# Reshaping a minibinder against a Por secretion system sorting domain

The starting design was an 88-residue helical minibinder aimed at the Por secretion system C-terminal sorting domain-containing protein of Catalinimonas alkaloidigena. All structures and outcomes here came from computation, with no assay behind them.

Target: MIMQLMKKIIHIFIVSLFAFGMWGEAAAVRAQDRGEVSLRRDERSVSSVQSGVHIYPNPIVGKAVIEYTLAPEVREAKVMIFNILGNLTKEIALSQYDTKVDLPANELSAGVYFYSLYLDGVRQDTKRLVVK

Starting design: DRKEEIVKLIFKEIAKEAKKNSKSKDEEKFNDRDLVLMVESLLEYLAEKLEGEYAENVKELLELFKKYAEEFLENGAESVFGEDFFNQ

Predicted structure:
């Protein structure tokens, strides 16, 4: 179960800070400013093929929209949103007659989430969502 | 290198979950790409909560995680690090 994995990762992280000293022996601090834009393969919108989904804006500030395309043969579609621990927080049904639906983002606390499109009970790719 | 040992342990847990999921017909299971994204995002979140020397060490750990993640997803878990990497 994904929640148990995420808890194990947190545990590994915490124990490592205590037991091994993540910074090692030398405390030579080098304050390098990296104006780093972590280039991710976050699929923002390039793959609108047969069926697809994305939520914008990301990060969410206030209102958000789930924009999607469903192949004609899809009978049941939904978006499931998970918190950082992998717990389900929202499930939003998608209509074949629309291409957008409002995400009630006021019901999500600030933080990092994940969402997946489900087509006839089969999960598609998972994407990251940030709520501010 | 302690950072590398920590990253190897993290990927061991990811690989266990990915292997379990690949054998399941449960459509709610996450694939290996999903698991890597989720763990990376968790590590990034945890790194943002740290200050000082811990932040720098965790940043180095995160860079190492990202490097191995690319190899893990491109080449598979065992082909990247060999079979003994995931056998403890």
């Amino acid at each position: 179960m994904i929640m148990q994995l995420m808890k194990k990762i947190i545990h590994i992280f915490i124990v490592s800070l205590f037991a091994f000293g993540m910074w090692g022996e030398a405390a030579a601090v080098r304050a390098q400013d990296r104006g780093e834009v972590s280039l991710r393969r976050d699929e923002r919108s390039v793959s609108s093929v047969q069926s697809g989904v994305h939520i914008y804006p990301n990060p969410i500030v206030g209102k958000a929209v789930i924009e999607y395309t469903l192949a004609p043969e899809v009978r049941e579609a939904k978006v499931m949103i998970f918190n950082i621990l992998g717990n389900l927080t929202k499930e939003i049904a998608l209509s074949q007659y629309d291409t957008k639906v409002d995400l009630p983002a006021n019901e999500l606390s600030a933080g990092v989430y994940f969402y997946s499109l489900y087509l006839d009970g089969v999960r598609q790719d998972t994407k990251r969502l940030v709520v501010k | 290198d302690r950072k590398e040992e920590i990253v190897k342990l993290i990927f061991k847990e990811i690989a266990k979950e990915a292997k379990k999921n690949s054998k399941s017909k449960d459509e709610e299971k996450f694939n290996d790409r999903d698991l890597v994204l989720m763990v990376e995002s968790l590590l990034e979140y945890l790194a943002e909560k740290l200050e000082g020397e811990y932040a720098e060490n965790v940043k180095e750990l995160l860079e190492l995680f990202k490097k191995y993640a690319e190899e893990f997803l491109e080449n598979g878990a065992e082909s990247v690090f060999g079979e003994d990497f995931f056998n403890q």

The binder lay across two surfaces. Its first three helices gathered around the target's greasy N-terminal helix, with Ile10 and Leu42 against target Ile9, and Leu46 against target Phe13. A binder loop and the second helix also covered the target's strands and a neighboring loop. There, binder Asp34 formed a salt bridge with target Arg123 and hydrogen bonds with Thr126, while binder Glu44 paired with target Arg128.

Each trial applied several swaps to the current lead, initially this design. All swaps were in the binder.

## Trial 1: E27Q, D34A, L37Q

E27Q, D34A and L37Q versus the starting design: a large predicted advantage to the starting design. The variant could not be placed reliably. Alanine could not supply Asp34's bonds to target Arg123 and Thr126, and glutamine made a polar substitute for Leu37 against target Thr126 and Lys127. Either might have mattered, as might the change at Glu27, beside target Val122.

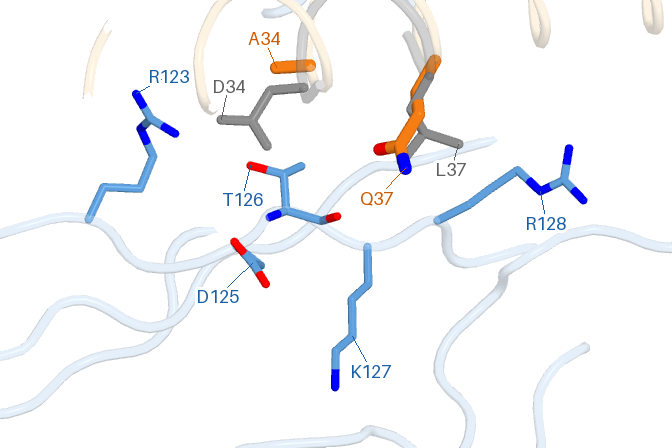
D34A and L37Q laid onto the earlier pose near target Arg123, Thr126 and Lys127, with old side chains gray, new ones orange and target residues blue. Dashes in these pictures mark polar contacts in a single prediction; a bond that most other predictions lack is treated as absent in the text.

## Trial 2: I10M, S41T

I10M and S41T produced tighter predicted binding than the starting design. On the first helix, Met10 kept the contacts with target Ile9 and Ile12 and also reached Phe13. On the second, Thr41 added target Arg128 to its contact with Phe114. A longer flexible chain and an extra methyl group plausibly filled out the packing, though their shares could not be separated. This became the current lead.

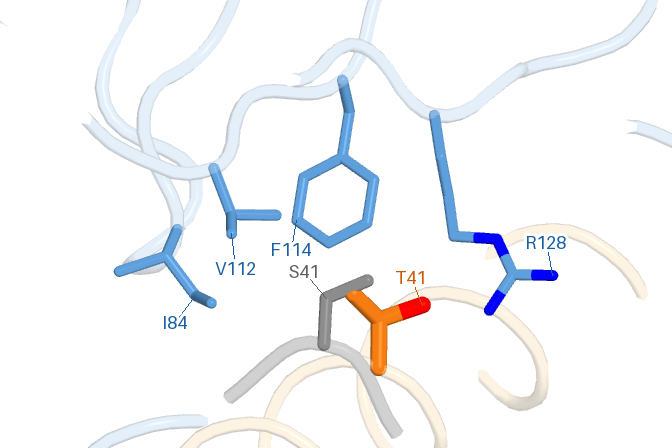
S41T beside target Phe114 and Arg128.

## Trial 3: M10P, E44V

Relative to the current lead, M10P with E44V probably bound far worse, by prediction. The pose changed: Pro10 lay against target Arg123, away from the helix that methionine had gripped, and Val44 lost the salt bridge to target Arg128. Proline breaks helical hydrogen bonding, so it may have distorted the binder's first helix.

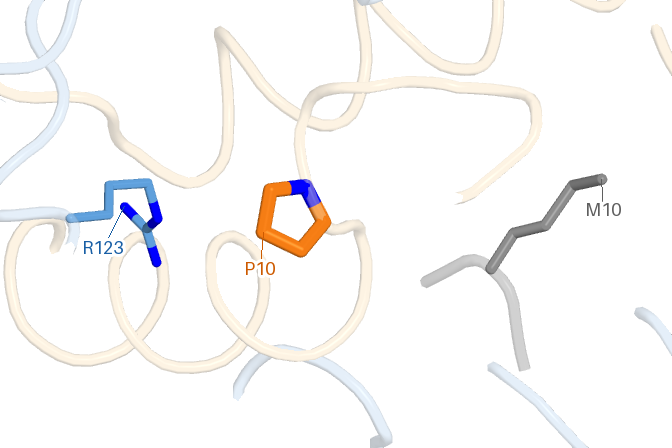
M10P near target Arg123, with the old binder laid onto the new pose.

## Trial 4: E27L, R33M, Y54F, N57R

With E27L, R33M, Y54F and N57R, the variant was predicted to bind more weakly than the current lead. In the binder's loop, Leu27 traded target Val122 and a backbone bond with Arg123 for Tyr118 and Gly121. Phe54 left target Gly21 and only grazed Leu17, Arg57 stayed on target Phe20, and position 33 still made no lasting contact. The rearranged loop was one possible cause.

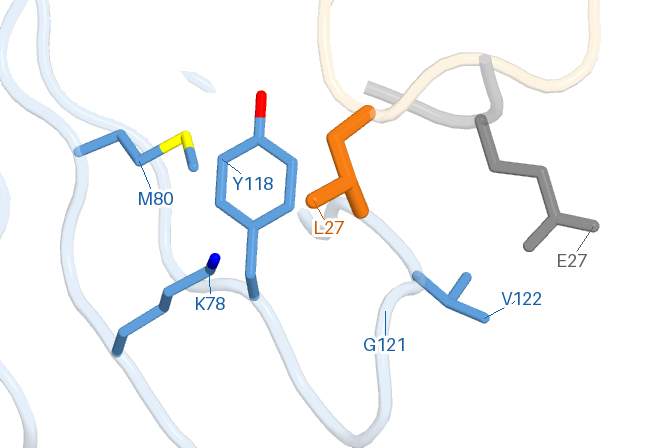
E27L near target Tyr118, Gly121 and Val122.

## Trial 5: D34Q, N57V

D34Q and N57V appeared to compromise predicted binding severely. Gln34 managed a hydrogen bond to target Arg123 but lost the salt bridge and every contact with Thr126, whereas Val57 still rested on target Phe20. The missing negative charge was the likelier explanation, consistent with the earlier alanine variant.

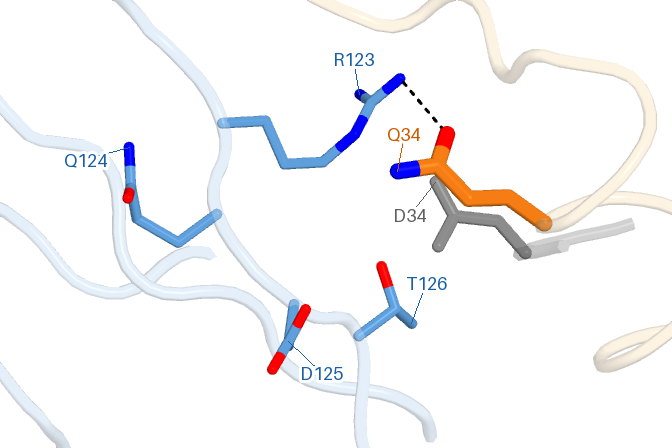
D34Q beside target Arg123 and Thr126.

## Trial 6: L9E, E27P, E28D, V58A

L9E, E27P, E28D and V58A against the current lead: the prediction favored the lead. Glu9 put a charge against hydrophobic target Ile12, probably a poor exchange for leucine. In the loop, Pro27 lost target Val122 and the backbone bond with Arg123, and Asp28 lost target Tyr118. Ala58 still touched target Phe13.

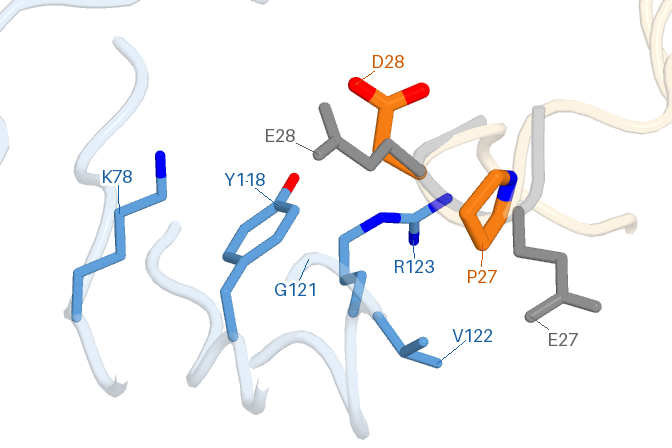
E27P and E28D near target Tyr118, Val122 and Arg123.

## Trial 7: E27P, K29A, Y54K, V58A

E27P, K29A, Y54K and V58A gave predicted binding roughly equivalent to the current lead's. Although the pose shifted, Pro27 and Ala29 kept their backbone bonds to target Arg123, which suggested that these side chains mattered less than the loop's path. Lys54 moved from target Gly21 to Phe18, and Ala58 stayed on Phe13. Tolerance of E27P and V58A here pointed toward L9E or E28D in the previous trial.

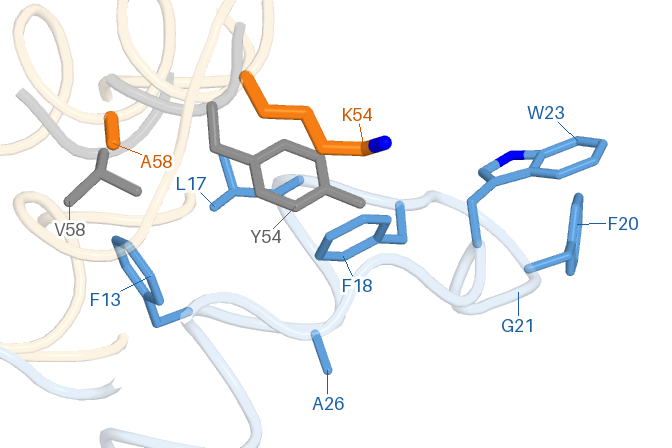
Y54K and V58A near target Phe13, Phe18 and Gly21.

## Trial 8: D1S, E28G, L37F

Compared with the current lead, D1S, E28G and L37F were predicted to bind better. Leu37 had been touching only target Arg128, but Phe37 spread across Phe114, Thr126, Lys127 and Arg128. A broad ring suits such a surface of aromatic and long aliphatic side chains. Gly28 made backbone bonds to target Tyr118 and Gly121 in place of one to Arg123, while Ser1 stayed clear of the target. The ring was a plausible contributor, though never tested alone. All three swaps were carried forward.

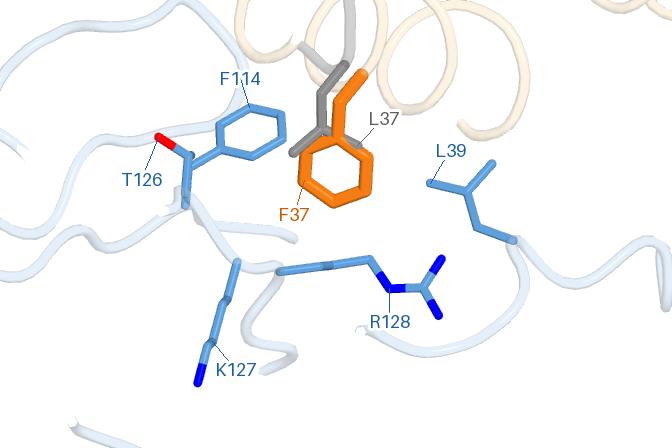
L37F against target Phe114, Thr126, Lys127 and Arg128.

## Trial 9: V39T, E40N, L42Y

The V39T, E40N and L42Y variant bound far more weakly in the prediction than the current lead. Thr39 lost target Leu5, and Tyr42 exchanged target Ile9 for Ile84 while keeping Met6 and Ile10. Asn40 gained a contact with target Leu39. Two added hydroxyls and a bulky ring probably fitted badly against the target's hydrophobic helix.

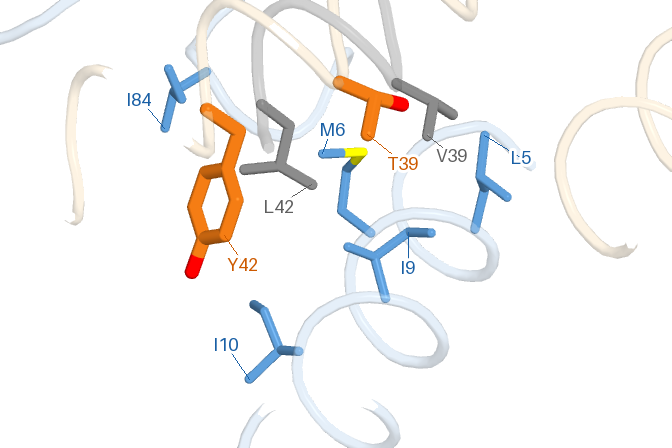
L42Y and V39T among target Leu5, Met6, Ile9, Ile10 and Ile84.

## Trial 10: R2F, K29A, Y54K, S79A

R2F, K29A, Y54K and S79A appeared neutral for predicted binding. Phe2 moved from target Trp23 to Ala19 and Phe20, Ala29 lost its backbone bond to target Arg123, and Lys54 gave up faint contacts with the target's helix. Position 79 remained outside the interface. These changes were either minor or offset one another, and the current lead stood.

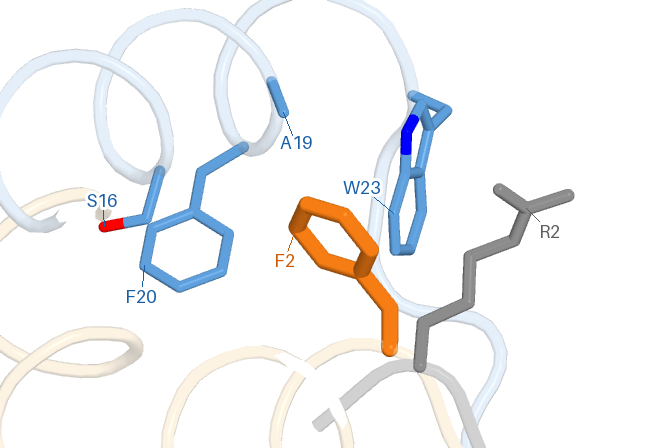
R2F near target Ala19, Phe20 and Trp23.

## Trial 11: M10I, D34E, N57E

M10I, D34E and N57E versus the current lead: a predicted advantage to the lead. Restoring Ile10 gave up target Phe13. Glu34 kept the salt bridge to target Arg123 but lost Thr126, and Glu57 placed a charge against target Phe20. Each was a credible cost, and the first fitted the earlier gain with methionine.

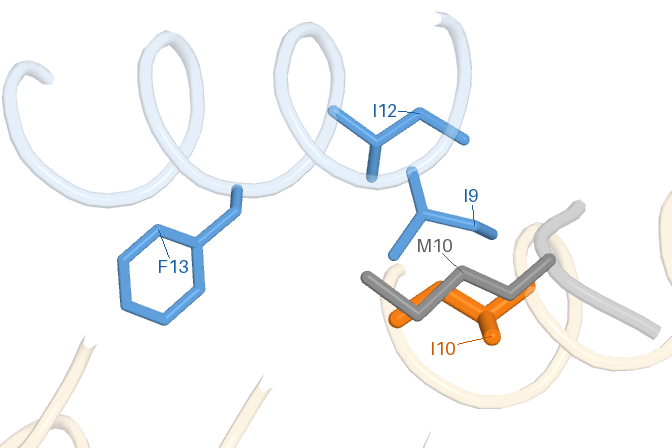
M10I beside target Ile9, Ile12 and Phe13.

## Trial 12: D34E, E44D, N57L, L61V

D34E, E44D, N57L and L61V produced looser predicted binding than the current lead. In a shifted pose, Glu34 again held target Arg123 without Thr126, and Asp44 lost a marginal contact with target Arg128. On the third helix, Leu57 moved to target Leu17 and the shorter Val61 fell out of contact, so neither covered target Phe20 any longer.

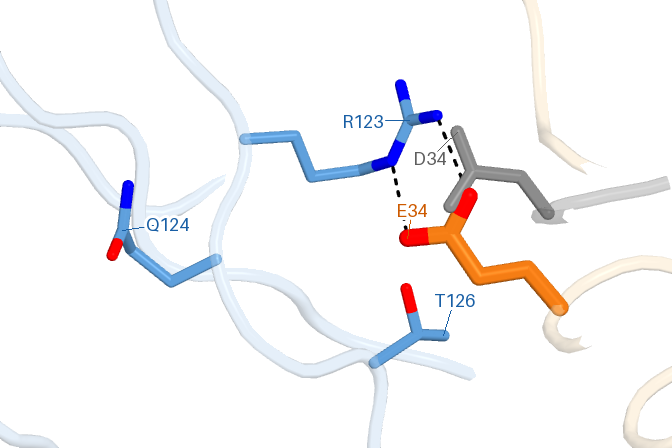
D34E near target Arg123, Gln124 and Thr126.

## Trial 13: D26N, D34E, E44D

Relative to the current lead, D26N, D34E and E44D were predicted to bind about the same. This time Glu34 kept both the salt bridge to target Arg123 and the hydrogen bond to Thr126. Neither Asn26 nor Asp44 made a steady contact. Glutamate could therefore serve at position 34, perhaps provided it reached both partners. The tie also cast suspicion on the third-helix swaps of the previous trial.

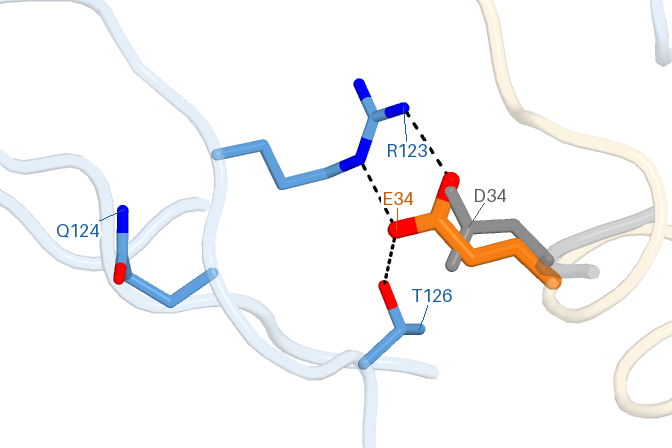
D34E beside target Arg123 and Thr126.

## Trial 14: R2F, L61I

With R2F and L61I, the variant was computed to bind more weakly than the current lead. Phe2 again left target Trp23 for Ala19 and Phe20, and Ile61 still touched Phe20. The contacts offered little explanation. Since R2F had been tolerated before, and valine at 61 had also accompanied a decline, branching close to the backbone may have been unwelcome at that helical position.

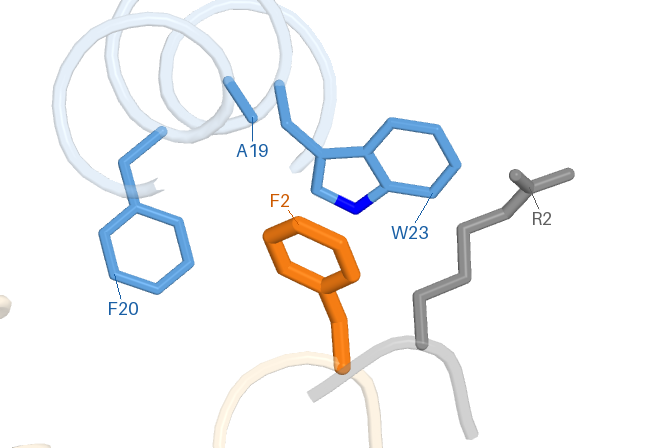
R2F beside target Ala19, Phe20 and Trp23.

## Trial 15: E17L, L35T, M38Q, L43Q

E17L, L35T, M38Q and L43Q appeared to damage predicted binding heavily, and no dependable pose emerged. Three swaps made the second helix more polar where it had covered target Ile2, Leu5, Ile9, Phe13 and Phe114. The other removed the glutamate that had hydrogen-bonded to the backbone of target Met1 and Ile2. Losing so much hydrophobic surface probably contributed.

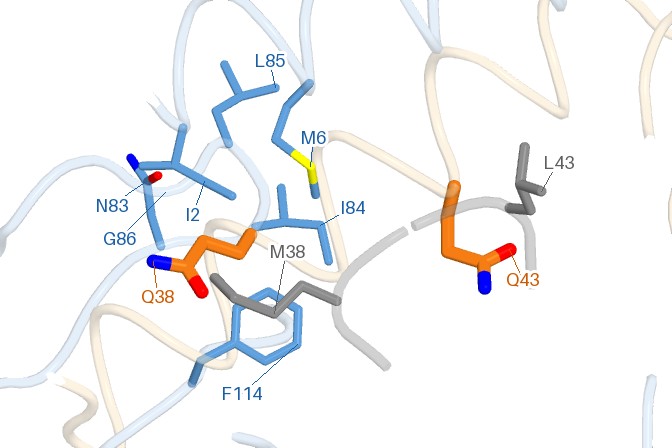
M38Q and L43Q laid onto the earlier pose near target Ile2, Met6 and Phe114.

## Trial 16: E40Q, E44D, N57L

E40Q, E44D and N57L against the current lead: a predicted tie. The pose shifted, with Gln40 reaching target Leu39 and Leu57 touching both target Leu17 and Phe20. Asp44 again let go of target Arg128. The added contacts brought no net gain, and the tolerance of N57L left L61V as the leading suspect in trial 12.

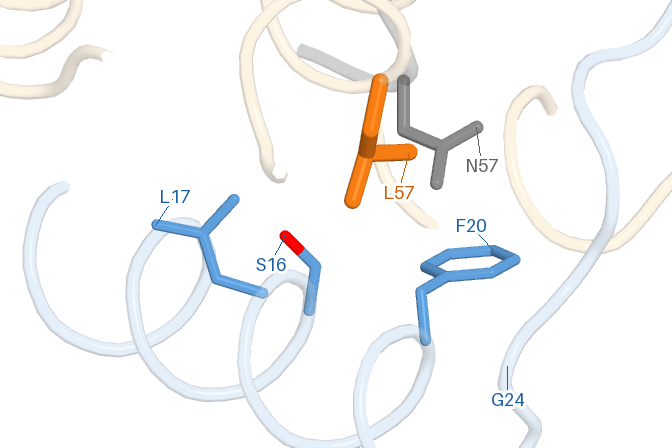
N57L beside target Leu17 and Phe20.

## Trial 17: L9Q, L42I, E63D

L9Q, L42I and E63D gave far looser predicted binding than the current lead. Gln9 set a polar group against target Ile12, and Ile42, like tyrosine before it, traded target Ile9 for Ile84. Position 63 made no steady contact. Leucine's greasiness at 9 and its particular shape at 42 may both have mattered.

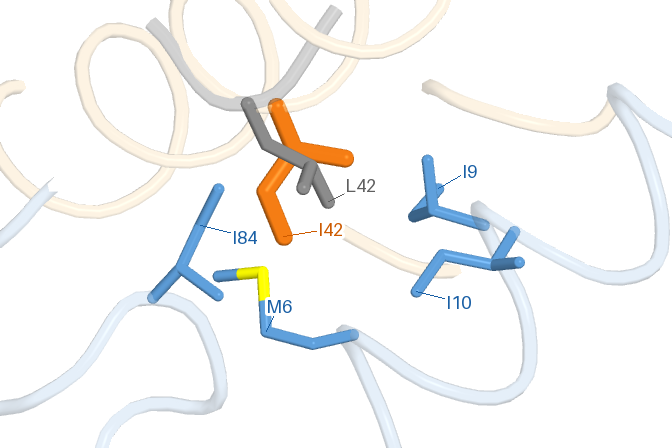
L42I among target Met6, Ile9, Ile10 and Ile84.

## Trial 18: R2F, I6V, V58G, E60L

Relative to the current lead, R2F, I6V, V58G and E60L probably bound better, according to the prediction. Phe2 lay across target Ser16, Ala19 and Phe20. Val6 kept Ser16 but released Phe20, as did Gly58, which only brushed target Phe13 and Leu17. Leu60 stayed off the interface. R2F had brought no gain in two other combinations, so the smaller side chains may have let its ring settle, but no swap was isolated. This became the current lead.

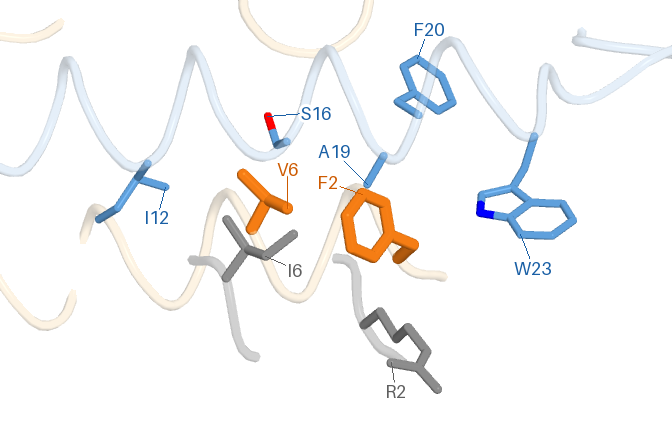
R2F and I6V near target Ser16, Ala19 and Phe20.

## Trial 19: F37I, V39R, L43Q, E56D

The F37I, V39R, L43Q and E56D variant was predicted to bind far more weakly than the current lead, and its placement was uncertain. It lost the ring over target Phe114 and introduced charged and polar groups where Val39 and Leu43 had met target Ile9. Those changes seemed likelier causes than the swap at position 56, which had lain outside the interface.

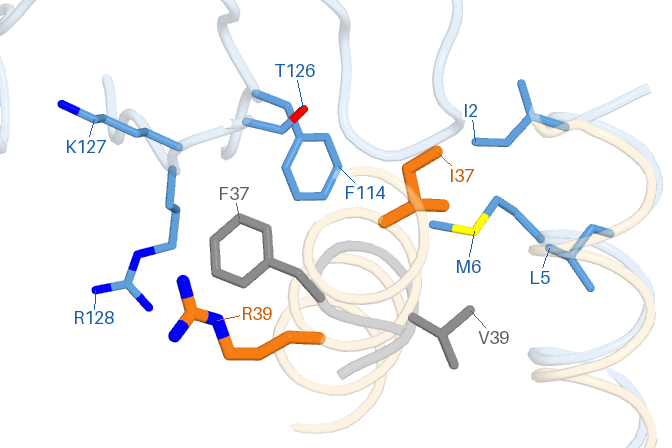
F37I and V39R laid onto the earlier pose near target Leu5, Phe114 and Arg128.

## What the predictions favored

The best design came from trial 18 and carried D1S, R2F, I6V, I10M, E28G, L37F, S41T, V58G and E60L. Its predicted binding was far better than the starting design's, with a confidently modelled interface.

Final design: SFKEEVVKLMFKEIAKEAKKNSKSKDEGKFNDRDLVFMVETLLEYLAEKLEGEYAENGKLLLELFKKYAEEFLENGAESVFGEDFFNQ

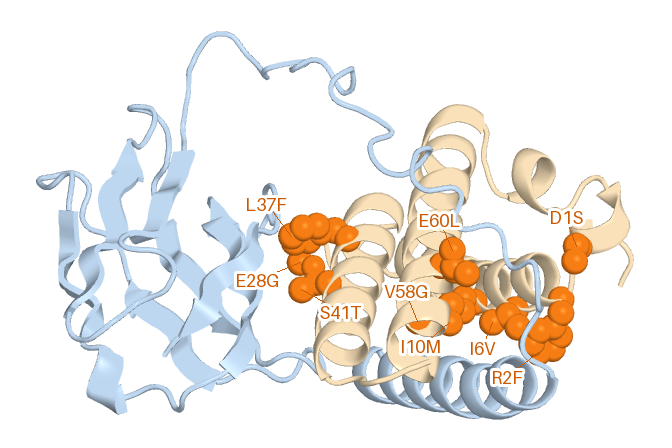
The final complex, with the target pale blue, the binder pale orange and side chains that differ from the start as orange spheres.

The predictions favored continuous hydrophobic cover along the target's N-terminal helix. Binder Leu9, Met10, Val39, Leu42 and Leu43 surrounded target Ile9, Ile12 and Phe13, with Met38 bridging target Ile2 and Phe114. Binder Phe2 sat near target Phe20, and was favorable only in the company of smaller residues at 6 and 58.

On the strand side, they favored an aromatic ring at binder position 37 and threonine at 41, over target Phe114 and Arg128. Position 34 called for an acid, preferably aspartate, able to reach both target Arg123 and Thr126. The loop at binder positions 27 to 29 worked largely through its backbone, and positions 44 and 54 had some latitude.

The changes to avoid, all seen only in combinations, were polar or charged side chains at binder positions 9, 38, 39 and 43, proline at 10, loss of the charge at 34, and replacement of leucine at 42 or 61, even by isoleucine.